Biochemist: What is the target, and where does the binder sit?

Structural biologist: It is a succinylglutamate desuccinylase/aspartoacylase catalytic domain-containing protein from Pseudomonadota, possibly just one domain of it. The site is an exposed strand with neighboring helices and loops. Structures and binding changes here all come from a model that evaluates predicted interfaces, not from measurement.

Biochemist: The target sequence is: MSQKPSRLSSPIDFDAPGKQCDYVRLPHSVHRSAYGWLPIPIVCIRNGDGPTVLLMSGTHGDEYEGQVTLTKLVNQLEADDINGRLIILPMANFPAAKAGLRTSPIDELNLNRVYPGDPDGLPTMQIAYYIETVLMEMADYGLDLHSGGRHCTTSPARLVQAAQIAMELRLENS

The starting 79-residue minibinder is: GRRVIVTVPADPDGSSGGTLTFFFPISAIARLLSTLSNDIIESMLKKVEEMLEEEEDEDARELLREAIEIIKKQLEKNR

A model of the two together, with the target as the first chain:
């Protein structure tokens, strides 16, 4: 049986070499005179024929350490640093991340609880469906970083472990 | 391919309250394990063993058994 395609799209060419920073576009109309889609930041860095790795944070919008870690990683990495394809989604539930909330203010849903999503469902369900059917299908493996929520202490060492997974894609100094 | 999804504490003692959720097909598990510290690998083994005890689908159980075998071999290699 054919899997229904996601309604979300991105100008990212996941097959192209180089570093691309752009958005996944979630069709959504809040105001008639506004944009017809919501942005979800995404980065794709590709060099060579190594594995594809998906790194995510911001599944809960009030868990900031992963979002900071992945944003720093994006700023540090260039295509020549890796052998493979690195897909980074630093604010997976972007409406929640923008609001600093565990759940999306649009539909009050927790992204972590709606997988595998629904292509015709509420916005958070559509995000989950895109991650499940497009991004995870491209990935050989991946990691979703969580912290203890707002005002909680986190372990920077374990967030560095997540960055070290991405660093296994780095080329040796050559 | 069918993915294994495993959530472990970010710290071995649970002090931070954070977690790491790994997802991988069984074919990628060895490469993933080579990037991880032994304490995370040990946490992953414990969690996958718990998943096996609760799983009723025989195809899923076979995947979990294979994952457990590979994880145990990696820990033996690292010791």
């Amino acid at each position: 049986m054919s899997q229904k395609p996601s309604r979300l799209s991105s100008p990212i060419d996941f097959d192209a070499p180089g570093k691309q920073c752009d958005y996944v576009r979630l069709p959504h109309s809040v105001h008639r005179s506004a944009y017809g889609w919501l942005p979800i930041p995404i980065v794709c860095i590709r060099n060579g024929d190594g594995p594809t790795v998906l790194l995510m944070s911001g599944t809960h919008g009030d868990e900031y350490e992963g979002q900071v870690t992945l944003t720093k990683l994006v700023n540090q990495l260039e295509a020549d640093d890796i052998n493979g394809r690195l897909i980074i989604l630093p604010m997976a539930n972007f409406p929640a991340a923008k609001a600093g909330l565990r759940t999306s203010p649009i539909d009050e849903l927790n992204l972590n609880r709606v997988y595998p999503g629904d292509p015709d469902g509420l916005p958070t369900m559509q995000i989950a469906y895109y991650i499940e059917t497009v991004l995870m299908e491209m990935a050989d493996y991946g990691l979703d970083l969580h912290s203890g929520g707002r005002h909680c202490t986190t372990s920077p060492a374990r967030l560095v472990q997540a960055a070290q997974i991405a660093m296994e894609l780095r080329l040796e100094n050559s | 391919g069918r993915r294994v999804i495993v959530t472990v504490p970010a710290d071995p003692d649970g002090s931070s309250g954070g977690t790491l959720t790994f997802f991988f097909p069984i074919s990628a598990i060895a490469r993933l394990l080579s990037t991880l510290s032994n304490d995370i690998i040990e946490s992953m083994l414990k969690k996958v063993e718990e998943m096996l005890e609760e799983e009723e689908d025989e195809d899923a159980r076979e995947l979990l058994r294979e994952a457990i075998e590979i994880i145990k071999k990696q820990l033996e290699k690292n010791r």

How do they meet?

Structural biologist: The binder's second strand pairs with the target's, making backbone hydrogen bonds from Thr19, Thr21 and Phe23 to target His146, Asp144 and Gly142, respectively. Phe23 also nestles among hydrophobic target residues, including Leu54, Met136 and Leu143. The binder's first helix lies against target Tyr141 and Ile165.

Biochemist: What does D11E+T19H+I40Y do?

Structural biologist: The calculation strongly disfavors it. Originally, binder loop residue Asp11 hydrogen-bonds to target Ser155, Thr19 pairs with target His146, and Ile40 in the second helix touches target Arg158. All three side chains grow, but the mutant cannot be placed reliably, so no single swap can be blamed.

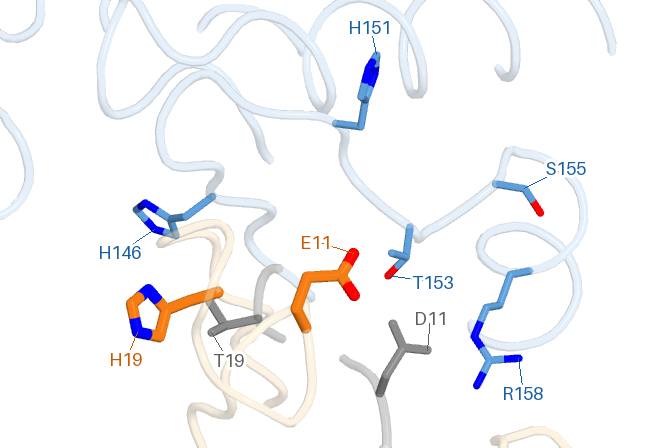
Binder swaps T19H and D11E near target His146, Ser155 and Arg158, with old side chains gray, new ones orange and target residues blue. Here and below, any dashes link polar atoms that lie close in one sampled model; some don't hold up in repeat predictions, and the text doesn't count them.

Biochemist: And G1L+T35L?

Structural biologist: Predicted binding is weaker. Binder position 1 makes no lasting contact either way. In the first helix, Thr35 meets target Ile165 and Glu168, whereas Leu35 reaches Tyr141 and Leu169 instead. Binder Arg31 also loses Tyr141, so the greasier side chain may be rearranging contacts more than adding them.

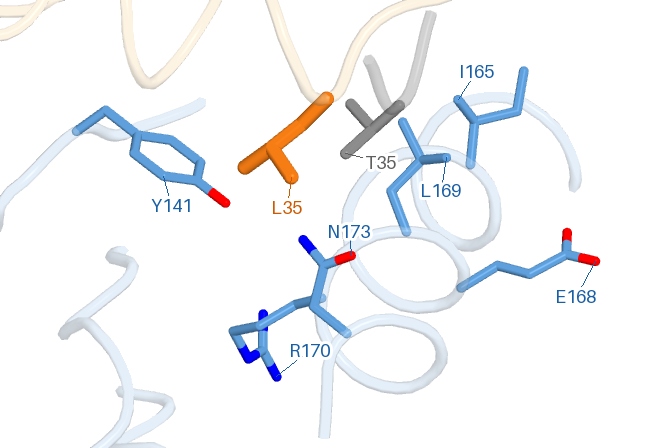
Binder swap T35L with target Tyr141, Ile165, Glu168 and Leu169.

Biochemist: How about F23L+R31V+S37E?

Structural biologist: By the model, it is far less likely to bind, and its position is uncertain. The binder gives up the ring that fills the hydrophobic patch and the long Arg31 lying against target Pro51 and Tyr141. Loop residue Ser37 only grazed target Gln161. Lost packing is plausible, though the swaps aren't separated.

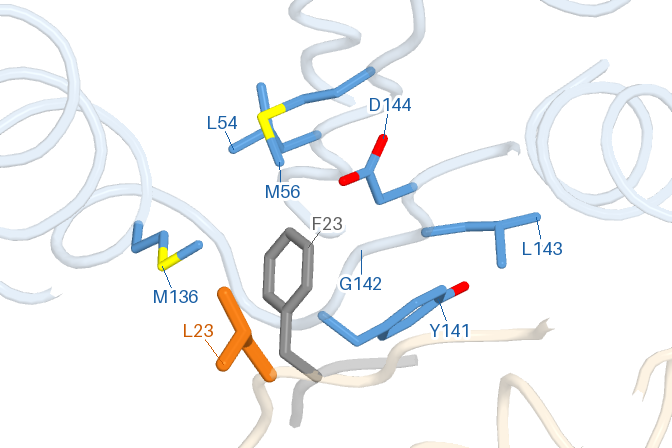
Binder swap F23L, overlaid on the earlier pose, among target Leu54, Met56, Met136 and Leu143.

Biochemist: What happens with D11E+T35L?

Structural biologist: The modelled interface deteriorates. Binder Glu11 keeps the hydrogen bond to target Ser155 and adds one to its backbone. But Leu35 holds only target Ile165, while binder Leu20 loses Leu143 and Arg31 loses Tyr141. Those losses may outweigh the polar gain.

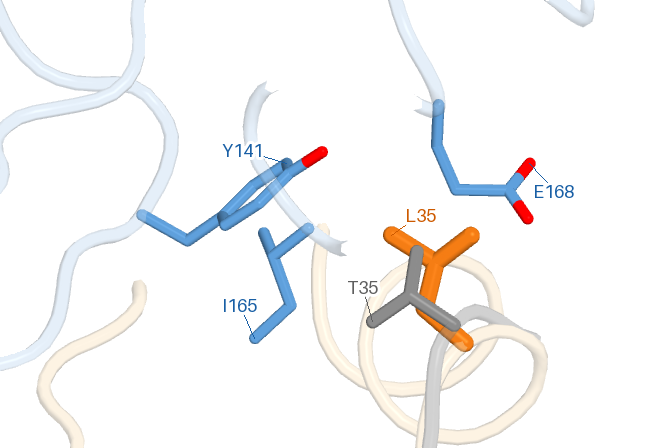
Binder swap T35L beside target Tyr141, Ile165 and Glu168.

Biochemist: And A10I+T21N+S37K?

Structural biologist: Predicted binding is much weaker, with no dependable arrangement to inspect. Binder Ala10 had a backbone hydrogen bond to target Arg158, Thr21 paired with target Asp144, and Ser37 was peripheral. Asparagine suits strands less well than threonine, which could loosen the pairing, but that is conjecture.

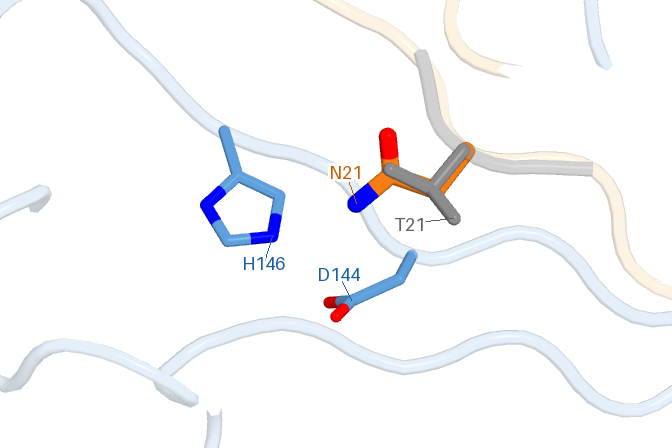
Binder swap T21N near target Asp144 and His146.

Biochemist: What about P25K+T35L+I40Y?

Structural biologist: The calculation strongly favors it, making it the current lead. Binder Pro25, just past the paired strand, only brushed target Asp140. Lys25 makes a backbone-to-backbone hydrogen bond with Asp140 and also bonds to the backbone of target Glu137. Binder Ala28 now rests on Asp140, Leu35 spans target Tyr141, Ile165 and Glu168, and Tyr40 gives up the Arg158 contact.

Unlike proline, lysine has a backbone NH to donate, so it may extend the pairing. The other two swaps appeared earlier in poorer mutants, which points toward Lys25 without isolating it.

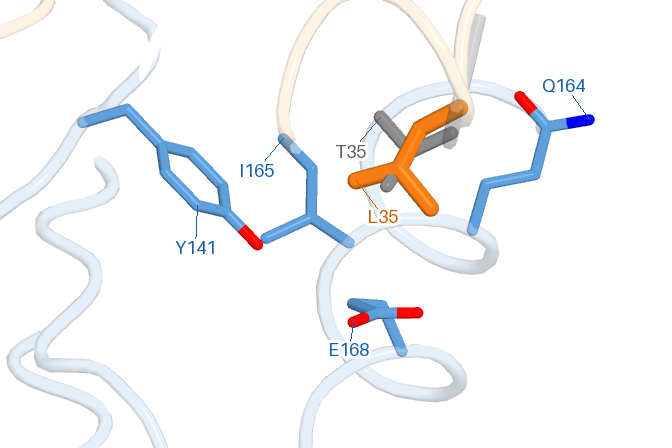
Binder swap T35L with target Tyr141, Gln164, Ile165 and Glu168.

Biochemist: On that background, what does T19H+I29L do?

Structural biologist: The modelled interface improves, and this becomes the current lead, with the previous three swaps retained. Binder His19 keeps threonine's backbone bond to target His146, and position 29 in the first helix has no steady contact before or after. Binder Asp11 gains packing against target Arg158, so the benefit may be indirect. His19 was also in the very first mutant, showing that context matters.

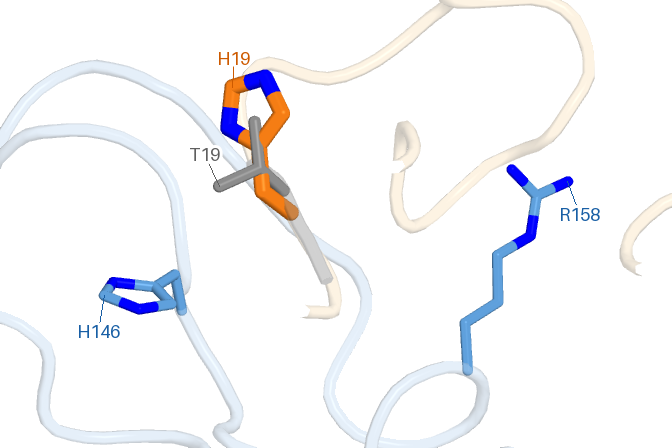
Binder swap T19H near target His146 and Arg158.

Biochemist: How does A28G+E49Q+E66R compare?

Structural biologist: Predicted binding is about the same, so the current lead stays. Without its methyl group, binder position 28 merely skims target Asp140 and Tyr141. Positions 49 and 66, in the second and third helices, stay out of the interface. Binder Arg31 picks up target Glu172, with no net benefit.

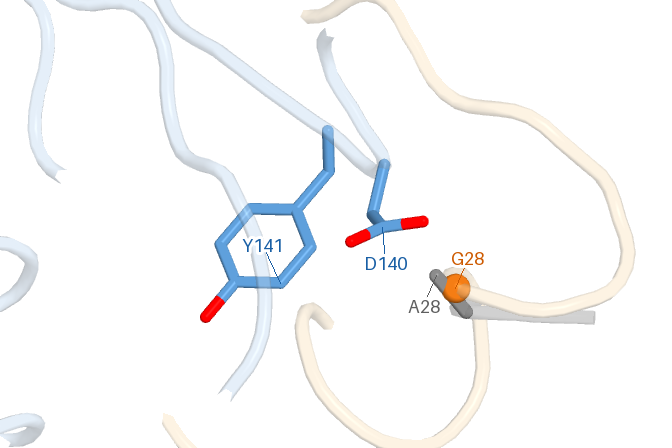
Binder swap A28G beside target Asp140 and Tyr141.

Biochemist: And I5Q+S27N+L35I?

Structural biologist: It is heavily disfavored by the calculation, which finds no trustworthy placement. Binder Leu35 had rested on target Ile165, Ala166 and Glu168, and isoleucine's branching near the backbone may fit that helical position poorly. Ile5 and Ser27 had no regular target contact, but changing them could disturb the binder's own fold.

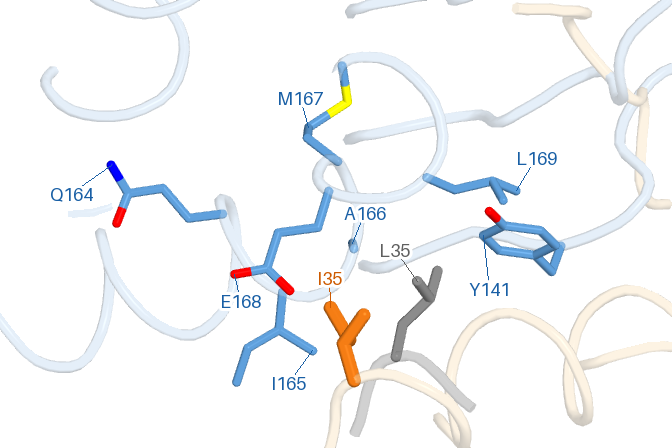
Binder swap L35I, overlaid on the earlier pose, near target Ile165, Ala166 and Glu168.

Biochemist: What about A28G+I71M?

Structural biologist: The model sees essentially no change. Again binder Gly28 trades alanine's contact with target Asp140 for a glancing approach, while position 71 in the third helix stays clear of the target. Together, the glycine mutants suggest that the Ala28 methyl contributes little.

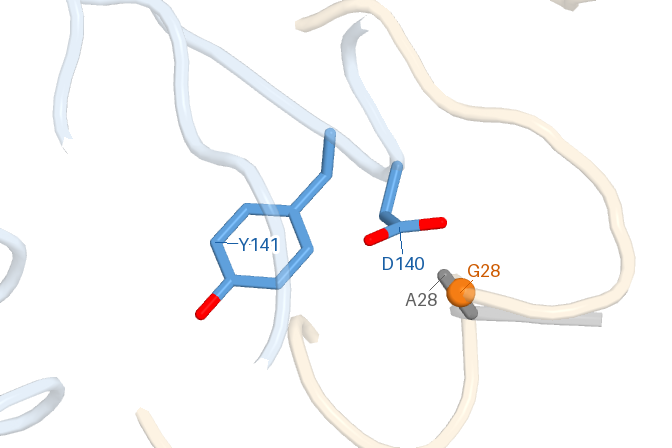
Binder swap A28G with target Asp140 and Tyr141.

Biochemist: And D11E+S43L?

Structural biologist: Predicted binding holds roughly level. Binder Asp11 had packing and a salt bridge with target Arg158, and the longer Glu11 keeps neither. Position 43 in the second helix remains out of contact, while binder Leu35 gains target Tyr141. Either the salt bridge matters little or that gain offsets it.

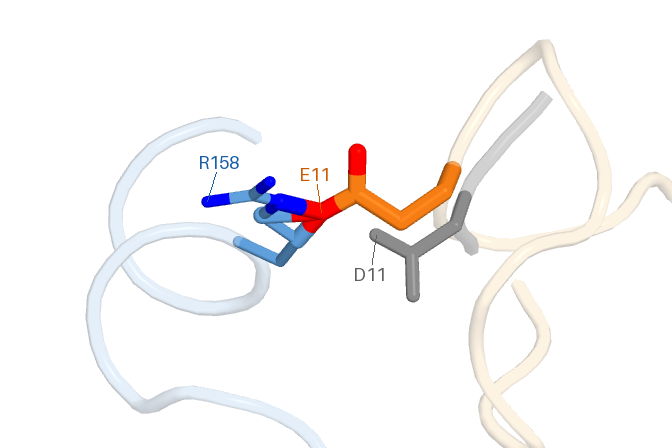
Binder swap D11E near target Arg158.

Biochemist: What does F22L+L32V+Y40L give?

Structural biologist: The modelled interface deteriorates sharply. Yet binder Leu22 still meets target Leu143, Val32 still meets Tyr141, and Leu40 lies against Arg158 where tyrosine only grazed Ala162. The contacts don't explain the drop. All three side chains shrink, so looser packing is one possibility.

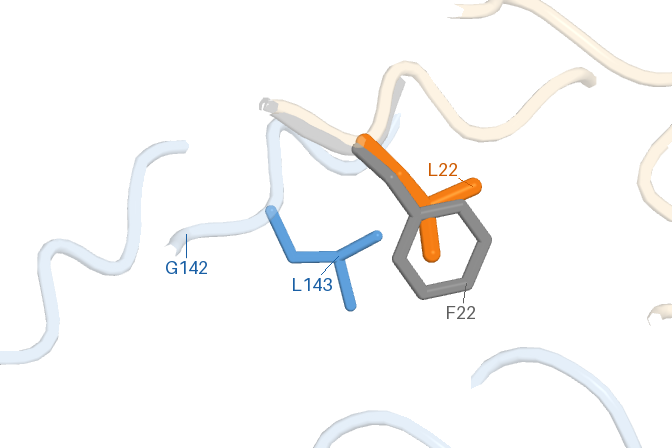
Binder swap F22L beside target Gly142 and Leu143.

Biochemist: And D11P+H19D?

Structural biologist: This mutant is much less likely to bind, by the model, and its pose is unresolved. Proline removes the binder's charge partner for target Arg158 and constrains the loop. Aspartate, a poor strand former, sits where the binder pairs with target His146. Either could contribute.

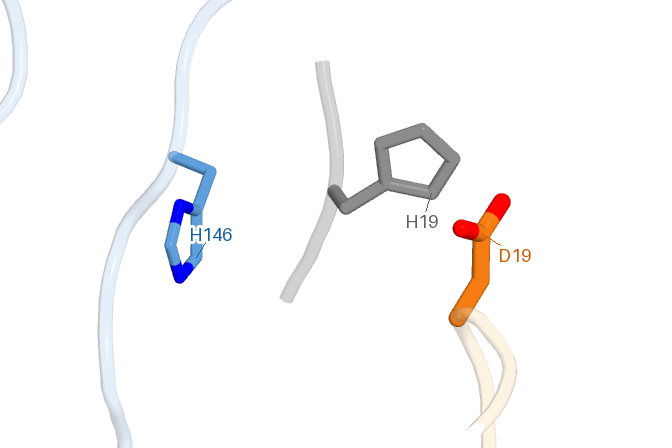
Binder swap H19D, overlaid on the earlier pose, beside target His146.

Biochemist: How does G17A+F23Y+F24I fare?

Structural biologist: The calculation disfavors it. Binder Tyr23 keeps the backbone bond to target Gly142 and touches Met136, but loses its packing with Leu54, Tyr141, Gly142 and Leu143. Its hydroxyl may be unwelcome in that hydrophobic patch. Ile24 retains target Tyr141, and loop position 17 remains marginal. Binder Leu35 also loses target Ile165 and Glu168, and Arg3 loses its bond to the Glu132 backbone.

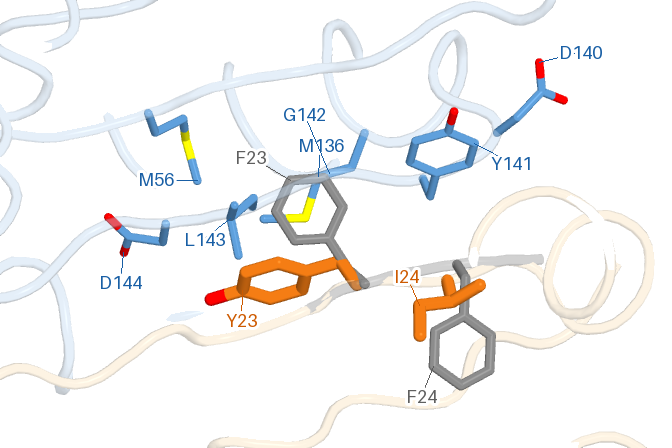
Binder swaps F23Y and F24I near target Met136, Tyr141, Gly142 and Leu143.

Biochemist: And S16T+F23Q+A28K?

Structural biologist: Predicted binding is far weaker. Binder Gln23 likewise keeps only Met136 and the Gly142 backbone bond, suggesting that a polar side chain cannot replace the ring. Loop position 16 still just skims the target. Lys28 gains a salt bridge to target Asp140 and contact with Tyr141, but binder Phe24 loses Tyr141, and Arg3 and Lys25 lose their bonds to the Glu132 and Glu137 backbones.

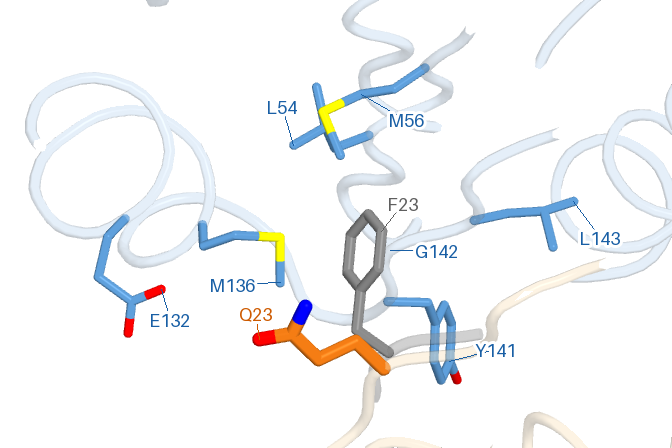
Binder swap F23Q among target Leu54, Met136, Tyr141 and Leu143.

Biochemist: Which design is best overall?

Structural biologist: The one carrying T19H+P25K+I29L+T35L+I40Y. Its interface is confidently modelled, and predicted binding is far stronger than at the start.

Its sequence is: GRRVIVTVPADPDGSSGGHLTFFFKISALARLLSLLSNDYIESMLKKVEEMLEEEEDEDARELLREAIEIIKKQLEKNR

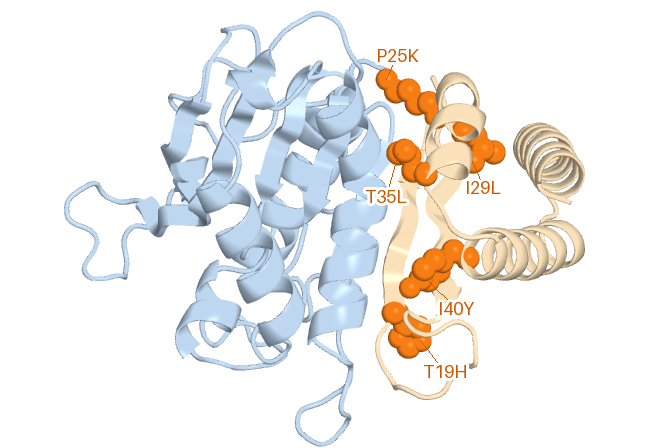
The final complex, with the target pale blue, the binder pale orange and side chains that differ from the start as orange spheres.

Biochemist: So what does this target want from a binder?

Structural biologist: The predictions favor a strand whose positions 19, 21 and 23 pair with target His146, Asp144 and Gly142, continued by lysine at 25 bonding to the Asp140 and Glu137 backbones. They favor phenylalanine at 23 for the hydrophobic patch, with binder Leu20 and Phe22 covering target Leu143, and Phe24 and Leu32 covering Tyr141. Binder Leu35 and Leu36 meet target Ile165, though leucine at 35 appears in an improved design only alongside Lys25 and Tyr40. At the edges, binder Arg3 pairs with target Glu132 and Glu137, while the Asp11 salt bridge and Ala28 methyl seem more dispensable.

The predictions argue against replacing Phe23, putting poor strand formers at 19 or 21, and shrinking several hydrophobic side chains together. Each of those warnings rests on combined swaps, so it is a tendency rather than a rule.